The target was eS10A, a protein of the small ribosomal subunit of Saccharomyces cerevisiae.

Target sequence: MLMPKEDRNKIHQYLFQEGVVVAKKDFNQAKHEEIDTKNLYVIKALQSLTSKGYVKTQFSWQYYYYTLTEEGVEYLREYLNLPEHIVPGTYIQERNPTQRPQRRY

The starting design was a 90-residue minibinder: QSLREFLREFRRGRSRAALRFLPFPPPTLEEAESGDDEEFLREMSDFAEDMAELLSGLPPGSRAARRLERFFMARFDFGMDAFLERKRRQ

In silico complex, binder last:
């Protein structure tokens, strides 16, 4: 599948920054919920990275869950031409103050 | 905390006690029609184990780990609502 270079860069940059991507298996969904590009482009780009060992994928109940591997970090750093001091989302430590506790229990 | 406790109780055969620790992701139409509470809990346990495996590959407390946990818990909340809705219809 051919996708615009700009869209591929958006997906790769988001994956590097966050370290995880979640996409609904809905090929009719026009836009991904968090990345400004087509949902299909996100799924296909992450499929390609998964086959290369740069991403781990789990599929459950209509959602794909993608996590960036250490090999994937180095690949994306080179792809995006990022210096070594730029830290990926897999290395950023967060207090997570915006996450809400489960209220239904 | 809740995932580890859920798996512990479920492996001991305490399926109903295990429900107290975790919500469940929403069933698909096919999963909702399984009809068996034990089958549903088994599927939820399998989903929880898959997510725990994925989380184990990420540094604890990292942005990626916390984001994955957030998505996981949101799916659990939705799944519990769907399961309870199905039980009310029965």
């Amino acid at each position: 599948m051919l996708m615009p270079k700009e869209d591929r860069n958006k997906i790769h940059q988001y994956l590097f920054q966050e370290g995880v991507v979640v996409a609904k298996k809905d090929f009719n969904q026009a836009k991904h919920e968090e990345i400004d590009t087509k949902n299909l482009y996100v799924i296909k780009a992450l499929q390609s990275l998964t086959s290369k060992g740069y991403v781990k994928t789990q599929f459950s109940w209509q959602y794909y869950y993608y996590t960036l591997t250490e090999e994937g970090v180095e690949y994306l750093r080179e792809y995006l031409n990022l210096p070594e001091h730029i830290v990926p989302g897999t290395y950023i430590q967060e207090r997570n103050p915006t996450q809400r506790p489960q209220r239904r229990y | 905390q809740s995932l580890r406790e859920f798996l512990r109780e479920f492996r001991r055969g305490r399926s109903r006690a295990a429900l107290r620790f975790l919500p469940f992701p929403p069933p698909t139409l096919e999963e909702a029609e399984s009809g068996d509470d034990e089958e549903f809990l088994r599927e939820m346990s399998d989903f929880a184990e898959d997510m725990a495996e994925l989380l184990s590959g990420l540094p604890p407390g990292s942005r990626a780990a916390r984001r994955l946990e957030r998505f996981f818990m949101a799916r659990f909340d939705f799944g519990m609502d769907a399961f309870l809705e199905r039980k009310r219809r029965q």

The site spanned the target's strands, including V20, Q58, S60, Y65 and T67, along with the W61 loop, E18 on a helix and the loop from G89 to E94. The binder's helix 3 lay across the strands and reached target W61. Its next loop and the start of helix 4 met the target's G89 to E94 stretch. Every structure and outcome here was computed, with no affinity measurement behind it. Each trial edited the best design so far, called the parent.

## Trial 1

G61V+M80T+D81Y on the target: a predicted impairment. Binder G61, in the loop before helix 4, had shared a backbone hydrogen bond with target E94, while M80 and D81 on helix 4 had no lasting contacts. The variant could not be placed reliably, so the cause remained open.

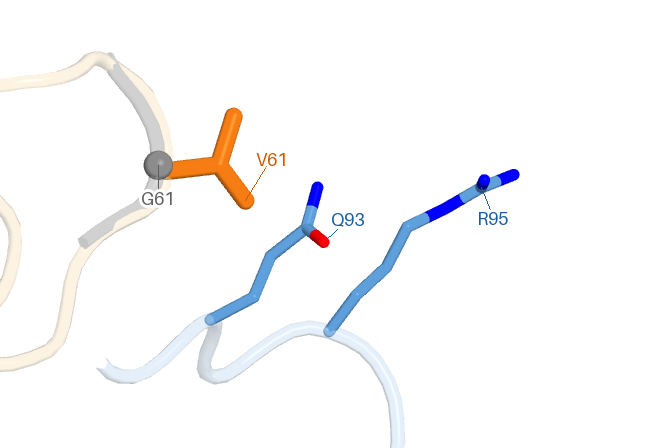
G61V near target Q93 and R95, with the old side chain gray, the new one orange and target residues blue. Each close-up shows one of several predicted models, with close polar atoms joined by dashes; a bond that most other predictions lack is treated as absent in the text.

## Trial 2

The M44K+S62Y variant was predicted to bind slightly more weakly than the parent. On helix 3, K44 still lay against target W61. In the binder's loop, Y62 traded serine's contact with target T90 for Y91, I92 and Q93. The binder shifted and lost its loop's hydrogen bonds to target Q93 and E94, perhaps to accommodate the ring.

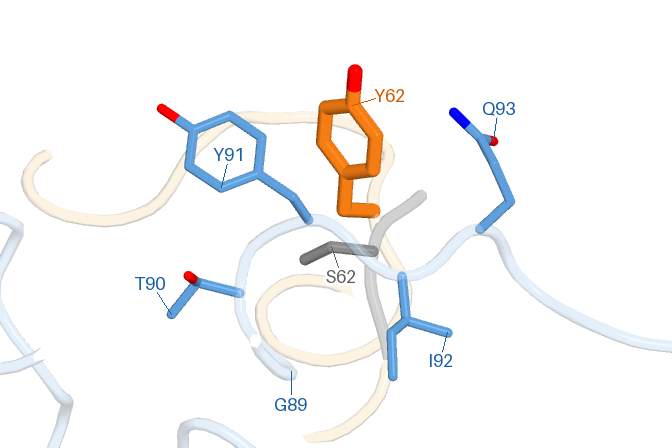
S62Y beside target G89 through Q93.

## Trial 3

Against the target, the F40I+G61S+R67N form performed worse than the parent in the prediction. Binder F40 had touched target W61, G61 had bonded to target E94, and R67 on helix 4 had contacted target V20 and formed a salt bridge with E34. No dependable complex emerged, though asparagine plausibly lacked the reach for arginine's partners.

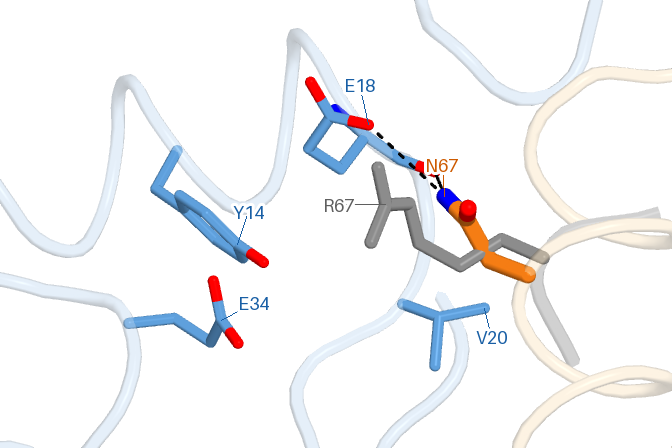
R67N with target Y14, E18, V20 and E34.

## Trial 4

With G61N+R67T in place, the modelled binder underperformed the parent. These edits again disturbed the positions facing target E94, V20 and E34, and left the binding geometry uncertain. Their effects could not be separated.

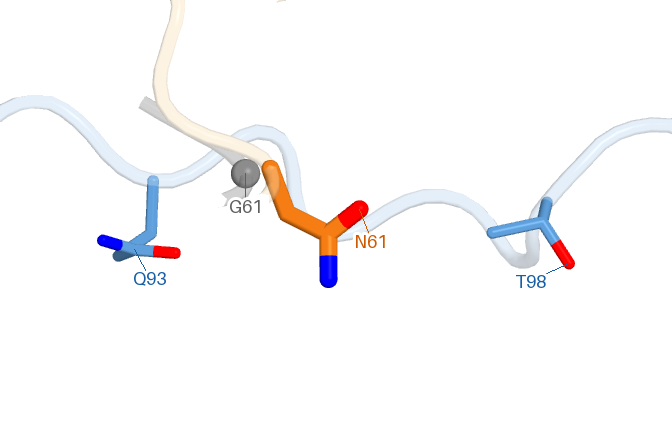
G61N near target Q93 and T98.

## Trial 5

When P27Y+P60T+R75W was introduced, the computed verdict was impairment. Binder P27 had no stable contact, the P60 backbone had bonded to target Q93, and R75 on helix 4 had rested on target Y63. Replacing prolines may have loosened the loops, but there was no trustworthy complex to examine.

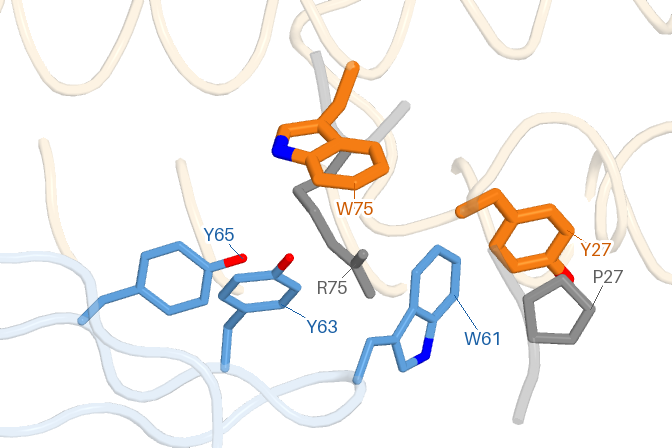
R75W and P27Y with target W61, Y63 and Y65.

## Trial 6

D50N+P59A+G79M on the target: a large predicted improvement, making this the new parent. On helix 3, D50 had only leaned on target Q58, whereas N50 hydrogen-bonded to both Q58 and S60. An amide can donate hydrogen bonds as well as accept them, which may suit these neutral polar partners. On helix 4, M79 reached target W61 where glycine had offered no side chain. Loop residue A59 only grazed target T90, which proline had pressed against. No single edit could be credited.

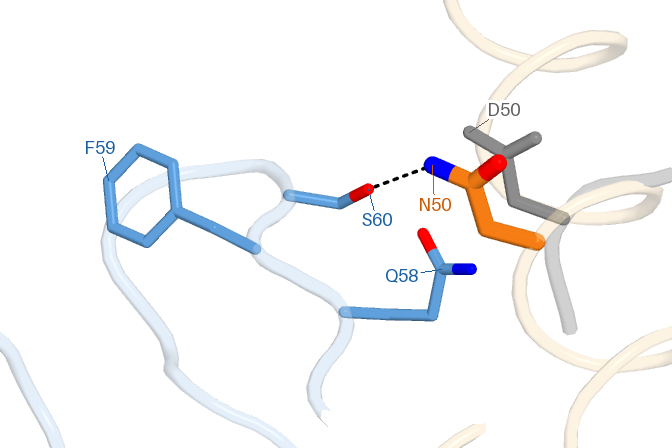
D50N with target Q58, F59 and S60.

## Trial 7

The G61D+R75I variant was predicted to bind on par with the parent and was not kept. Binder D61 preserved the backbone bond to target E94 and added contact with R95, so glycine was apparently not essential. Binder I75 exchanged arginine's bond to the target W61 backbone and its Y63 contact for packing against W61 and Y65, possibly an even trade.

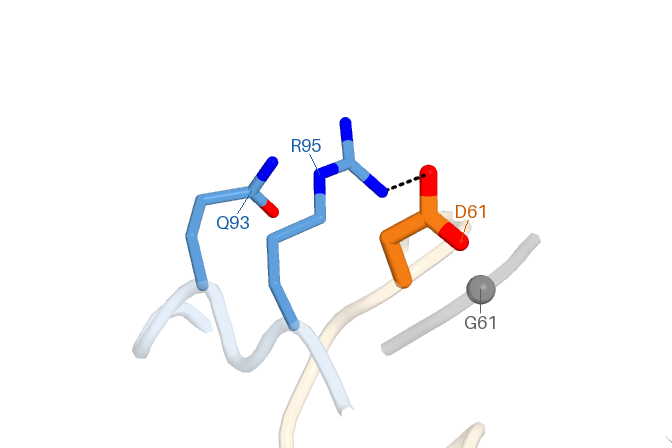
G61D near target Q93 and R95.

## Trial 8

The M44T+S62M+R67N form fared far worse than the parent in the prediction. In that parent, M44 had no persistent contact and S62 only brushed the target's G89 to E94 loop, but R67 engaged target Y14, V20 and E34. Shortening R67 or crowding position 62 could explain the loss, although the new contacts were unresolved.

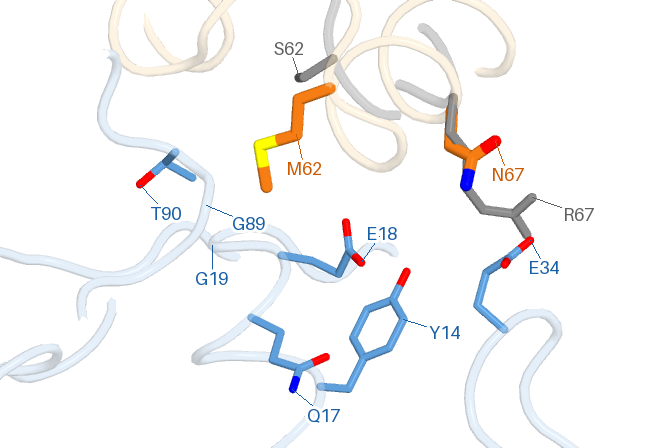
S62M and R67N near target Y14, E18, E34, G89 and T90, with the old binder laid onto the new pose.

## Trial 9

With L54T+S62Q in place, the modelled binder fell far behind the parent. On helix 3, L54 had nestled among target K56, Q58, Y65 and T67, a patch that the smaller, more polar threonine would probably cover poorly. Binder position 62 also grew, however, and no reliable placement distinguished the two effects.

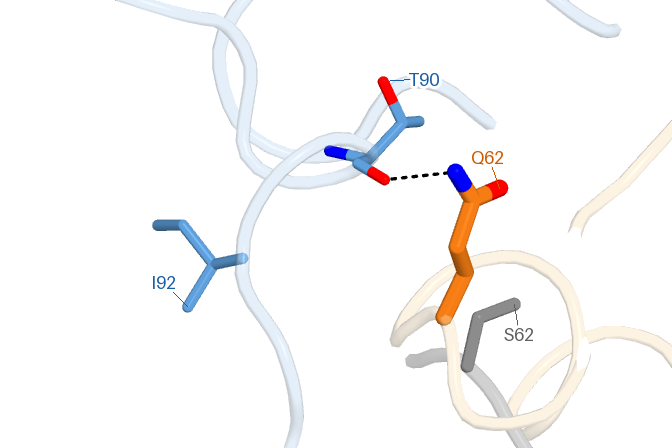
S62Q near target T90 and I92, with the old binder laid onto the new pose.

## Trial 10

For E43Y+L54Q+S62Y, the computed verdict was a large impairment. Binder E43, on helix 3, had lain against target W61. The variant found no convincing arrangement, and it repeated the previous trial's suspect pairing of a polar residue at 54 with a bulkier one at 62.

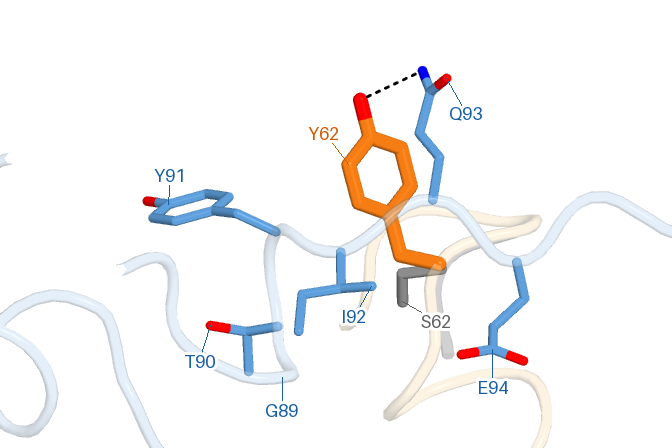
S62Y beside target G89 through E94.

## Trial 11

F47H+F71A on the target: a predicted improvement, and both edits were carried forward. On helix 3, H47 kept phenylalanine's contacts with target S60 and Y65, while adding a hydrogen bond to S60 and contact with W61. On helix 4, A71 largely withdrew from target V22. Binder E43 also gained a bond to target W61, and N50 one to the target F59 backbone. Removing the bulky F71 may have let the helices settle, so histidine was not necessarily responsible.

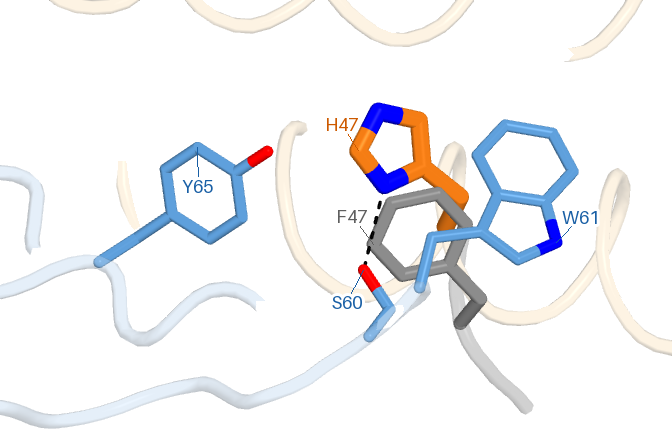
F47H with target S60, W61 and Y65.

## Trial 12

The F76I+M79Y variant probably bound more weakly than the parent, according to the prediction. Both helix 4 positions touched target W61 before and after. However, binder R63 lost its bond to the target G89 backbone, and R75 its bond to the target W61 backbone. A rigid ring at 79 may have fitted less easily than flexible methionine.

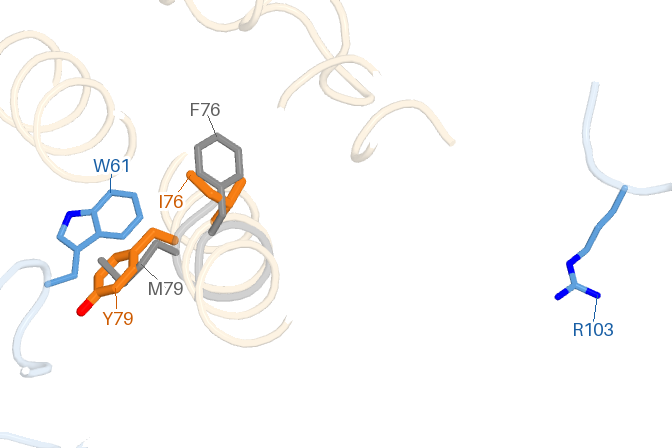
F76I and M79Y with target W61 and R103.

## Trial 13

The E53D+M73L+D77R form probably performed worse than the parent in the prediction. On helix 3, E53 had scarcely reached target Q58, whereas D53 hydrogen-bonded to it and formed a salt bridge with target K56. Binder positions 73 and 77 stayed off the interface. Bonds to target W61 and G89 disappeared elsewhere, perhaps outweighing the local gain.

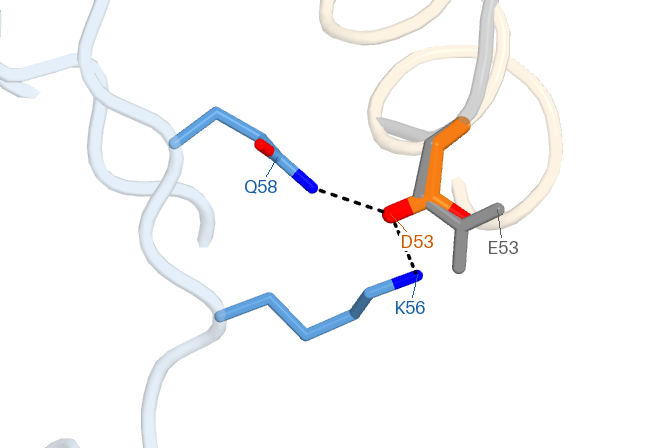
E53D with target K56 and Q58.

## Trial 14

With F40V+H47Q+R66T in place, the modelled binder roughly matched the parent, which was retained. Binder V40 lost touch with target W61, and T66 met target P101 where arginine had skimmed E94 and N96. Binder Q47 gave up target Y65 but kept the S60 bond and added one to Q58, which may have compensated for the lost packing.

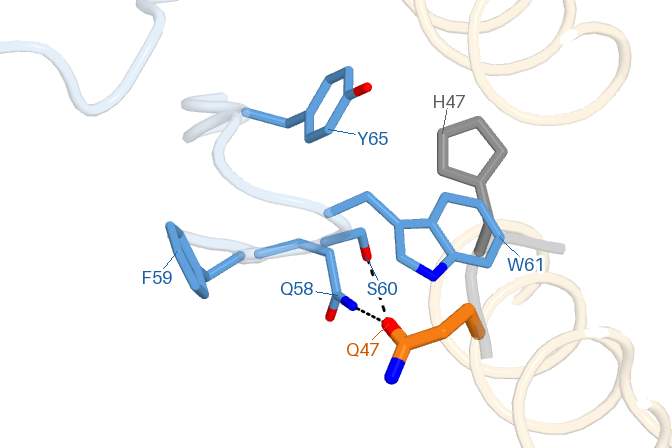
H47Q with target Q58 through W61 and Y65.

## Trial 15

When H47F+F76Y+M79L was introduced, the computed verdict was improvement, and this became the parent. The restored F47 lost the hydrogen bond to target S60 but still covered S60, W61 and Y65. Binder Y76 left target W61, L79 stayed against it, and N50 regained its bond to target Q58. Phenylalanine and leucine plausibly suited this aromatic surface, though their separate contributions were unknown.

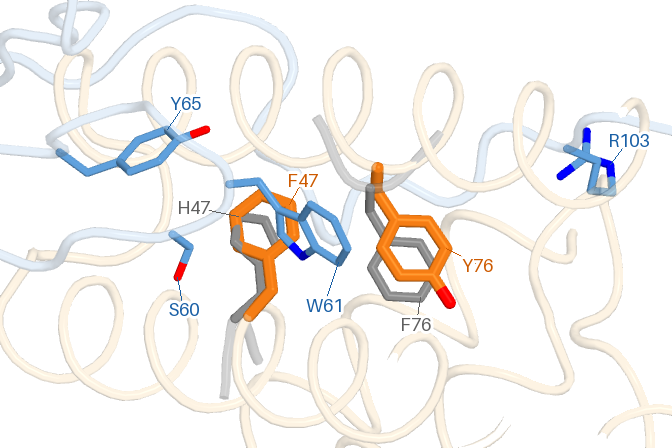
H47F and F76Y with target S60, W61, Y65 and R103.

## Trial 16

F47H+M73L+D77R on the target: a large predicted impairment. Binder H47 again bonded to target S60, while N50 lost its bonds to target Q58 and S60 and turned to the F59 backbone. Histidine had been part of a gain in trial 11, so its effect may depend on its neighbours. M73L and D77R made no lasting target contact but had now accompanied two apparent setbacks, and could have acted indirectly through helix 4.

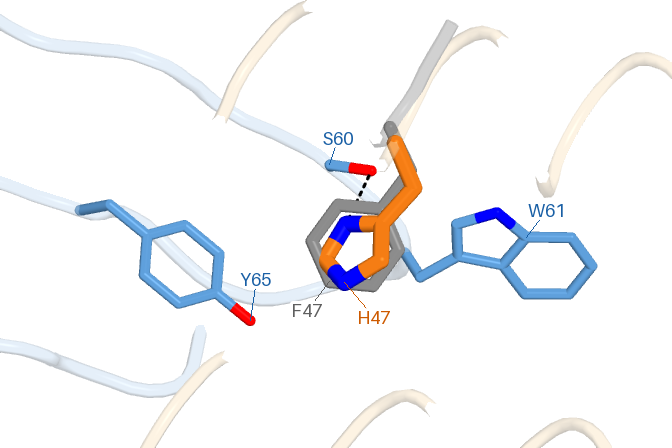
F47H beside target S60, W61 and Y65.

## Trial 17

The E53D+L79M variant was predicted to bind more weakly than the parent. Binder D53 again replaced a faint contact with bonds to target K56 and Q58, and M79 touched target W61 as leucine had. These local contacts did not explain the decline. Binder R63 did come close to target R100, which may have introduced charge repulsion.

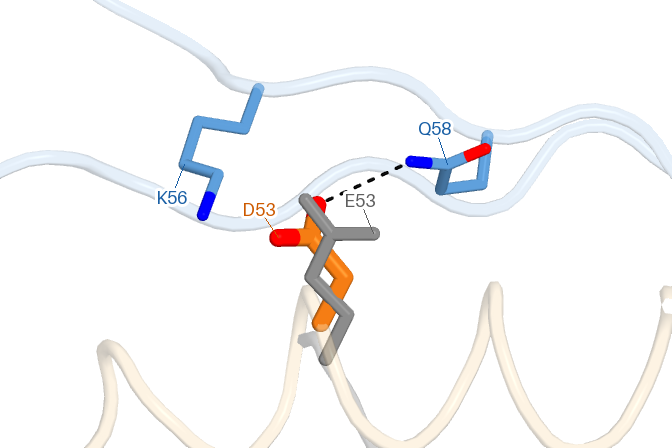
E53D beside target K56 and Q58.

## Trial 18

The R4I+M51I+R67Y form performed on a par with the parent in the prediction and was not adopted. Binder position 4, on helix 1, remained out of contact, and I51 rested on target Y65 as methionine had. Binder Y67 traded a salt bridge with target E18 for a hydrogen bond to Y14 and packing against V20. Set beside the asparagine and threonine variants, this suggested that reach mattered more than charge at 67.

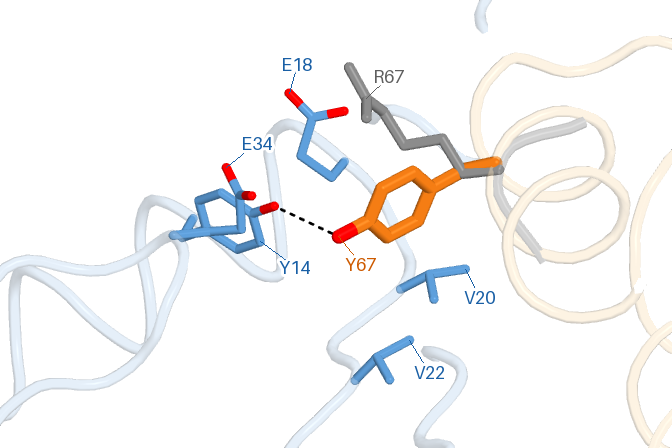
R67Y with target Y14, E18, V20, V22 and E34.

## The resulting design

The best design came from trial 15 and was predicted to bind far better than the start. It carried D50N+P59A+F71A+F76Y+G79L, with position 47 back at phenylalanine.

Final sequence: QSLREFLREFRRGRSRAALRFLPFPPPTLEEAESGDDEEFLREMSDFAENMAELLSGLAPGSRAARRLERAFMARYDFLMDAFLERKRRQ

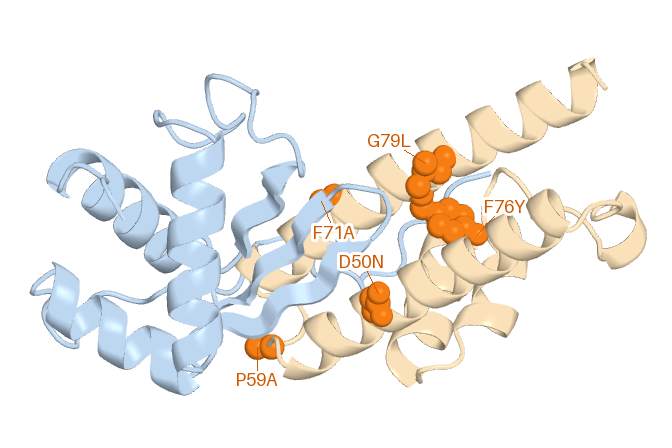
The final complex, with the target pale blue, the binder pale orange and side chains that differ from the start as orange spheres.

Over the target's strands, the predictions favored hydrophobic side chains at binder positions 47, 51, 54 and 68, all touching target Y65, together with an amide at 50 bonding to target Q58 and S60. They favored surrounding target W61 with binder F40, E43, M44, F47 and an aliphatic residue at 79, while a large side chain at 71 appeared unnecessary.

At the other end of the site, the favored designs kept a small serine at 62, a long side chain at 67 and backbone bonds from binder positions 60 and 61 to target Q93 and E94. Binder R63 formed salt bridges with target E18 and E94 and looked central, though it was never edited.

The predictions argued against polar residues at 54, bulk at 62, short side chains at 67 and, more tentatively, E53D and M73L+D77R, although all were tested only alongside other edits. Overall, they favored preserving the network around target Q58, S60 and W61 over adding a bond at its edge.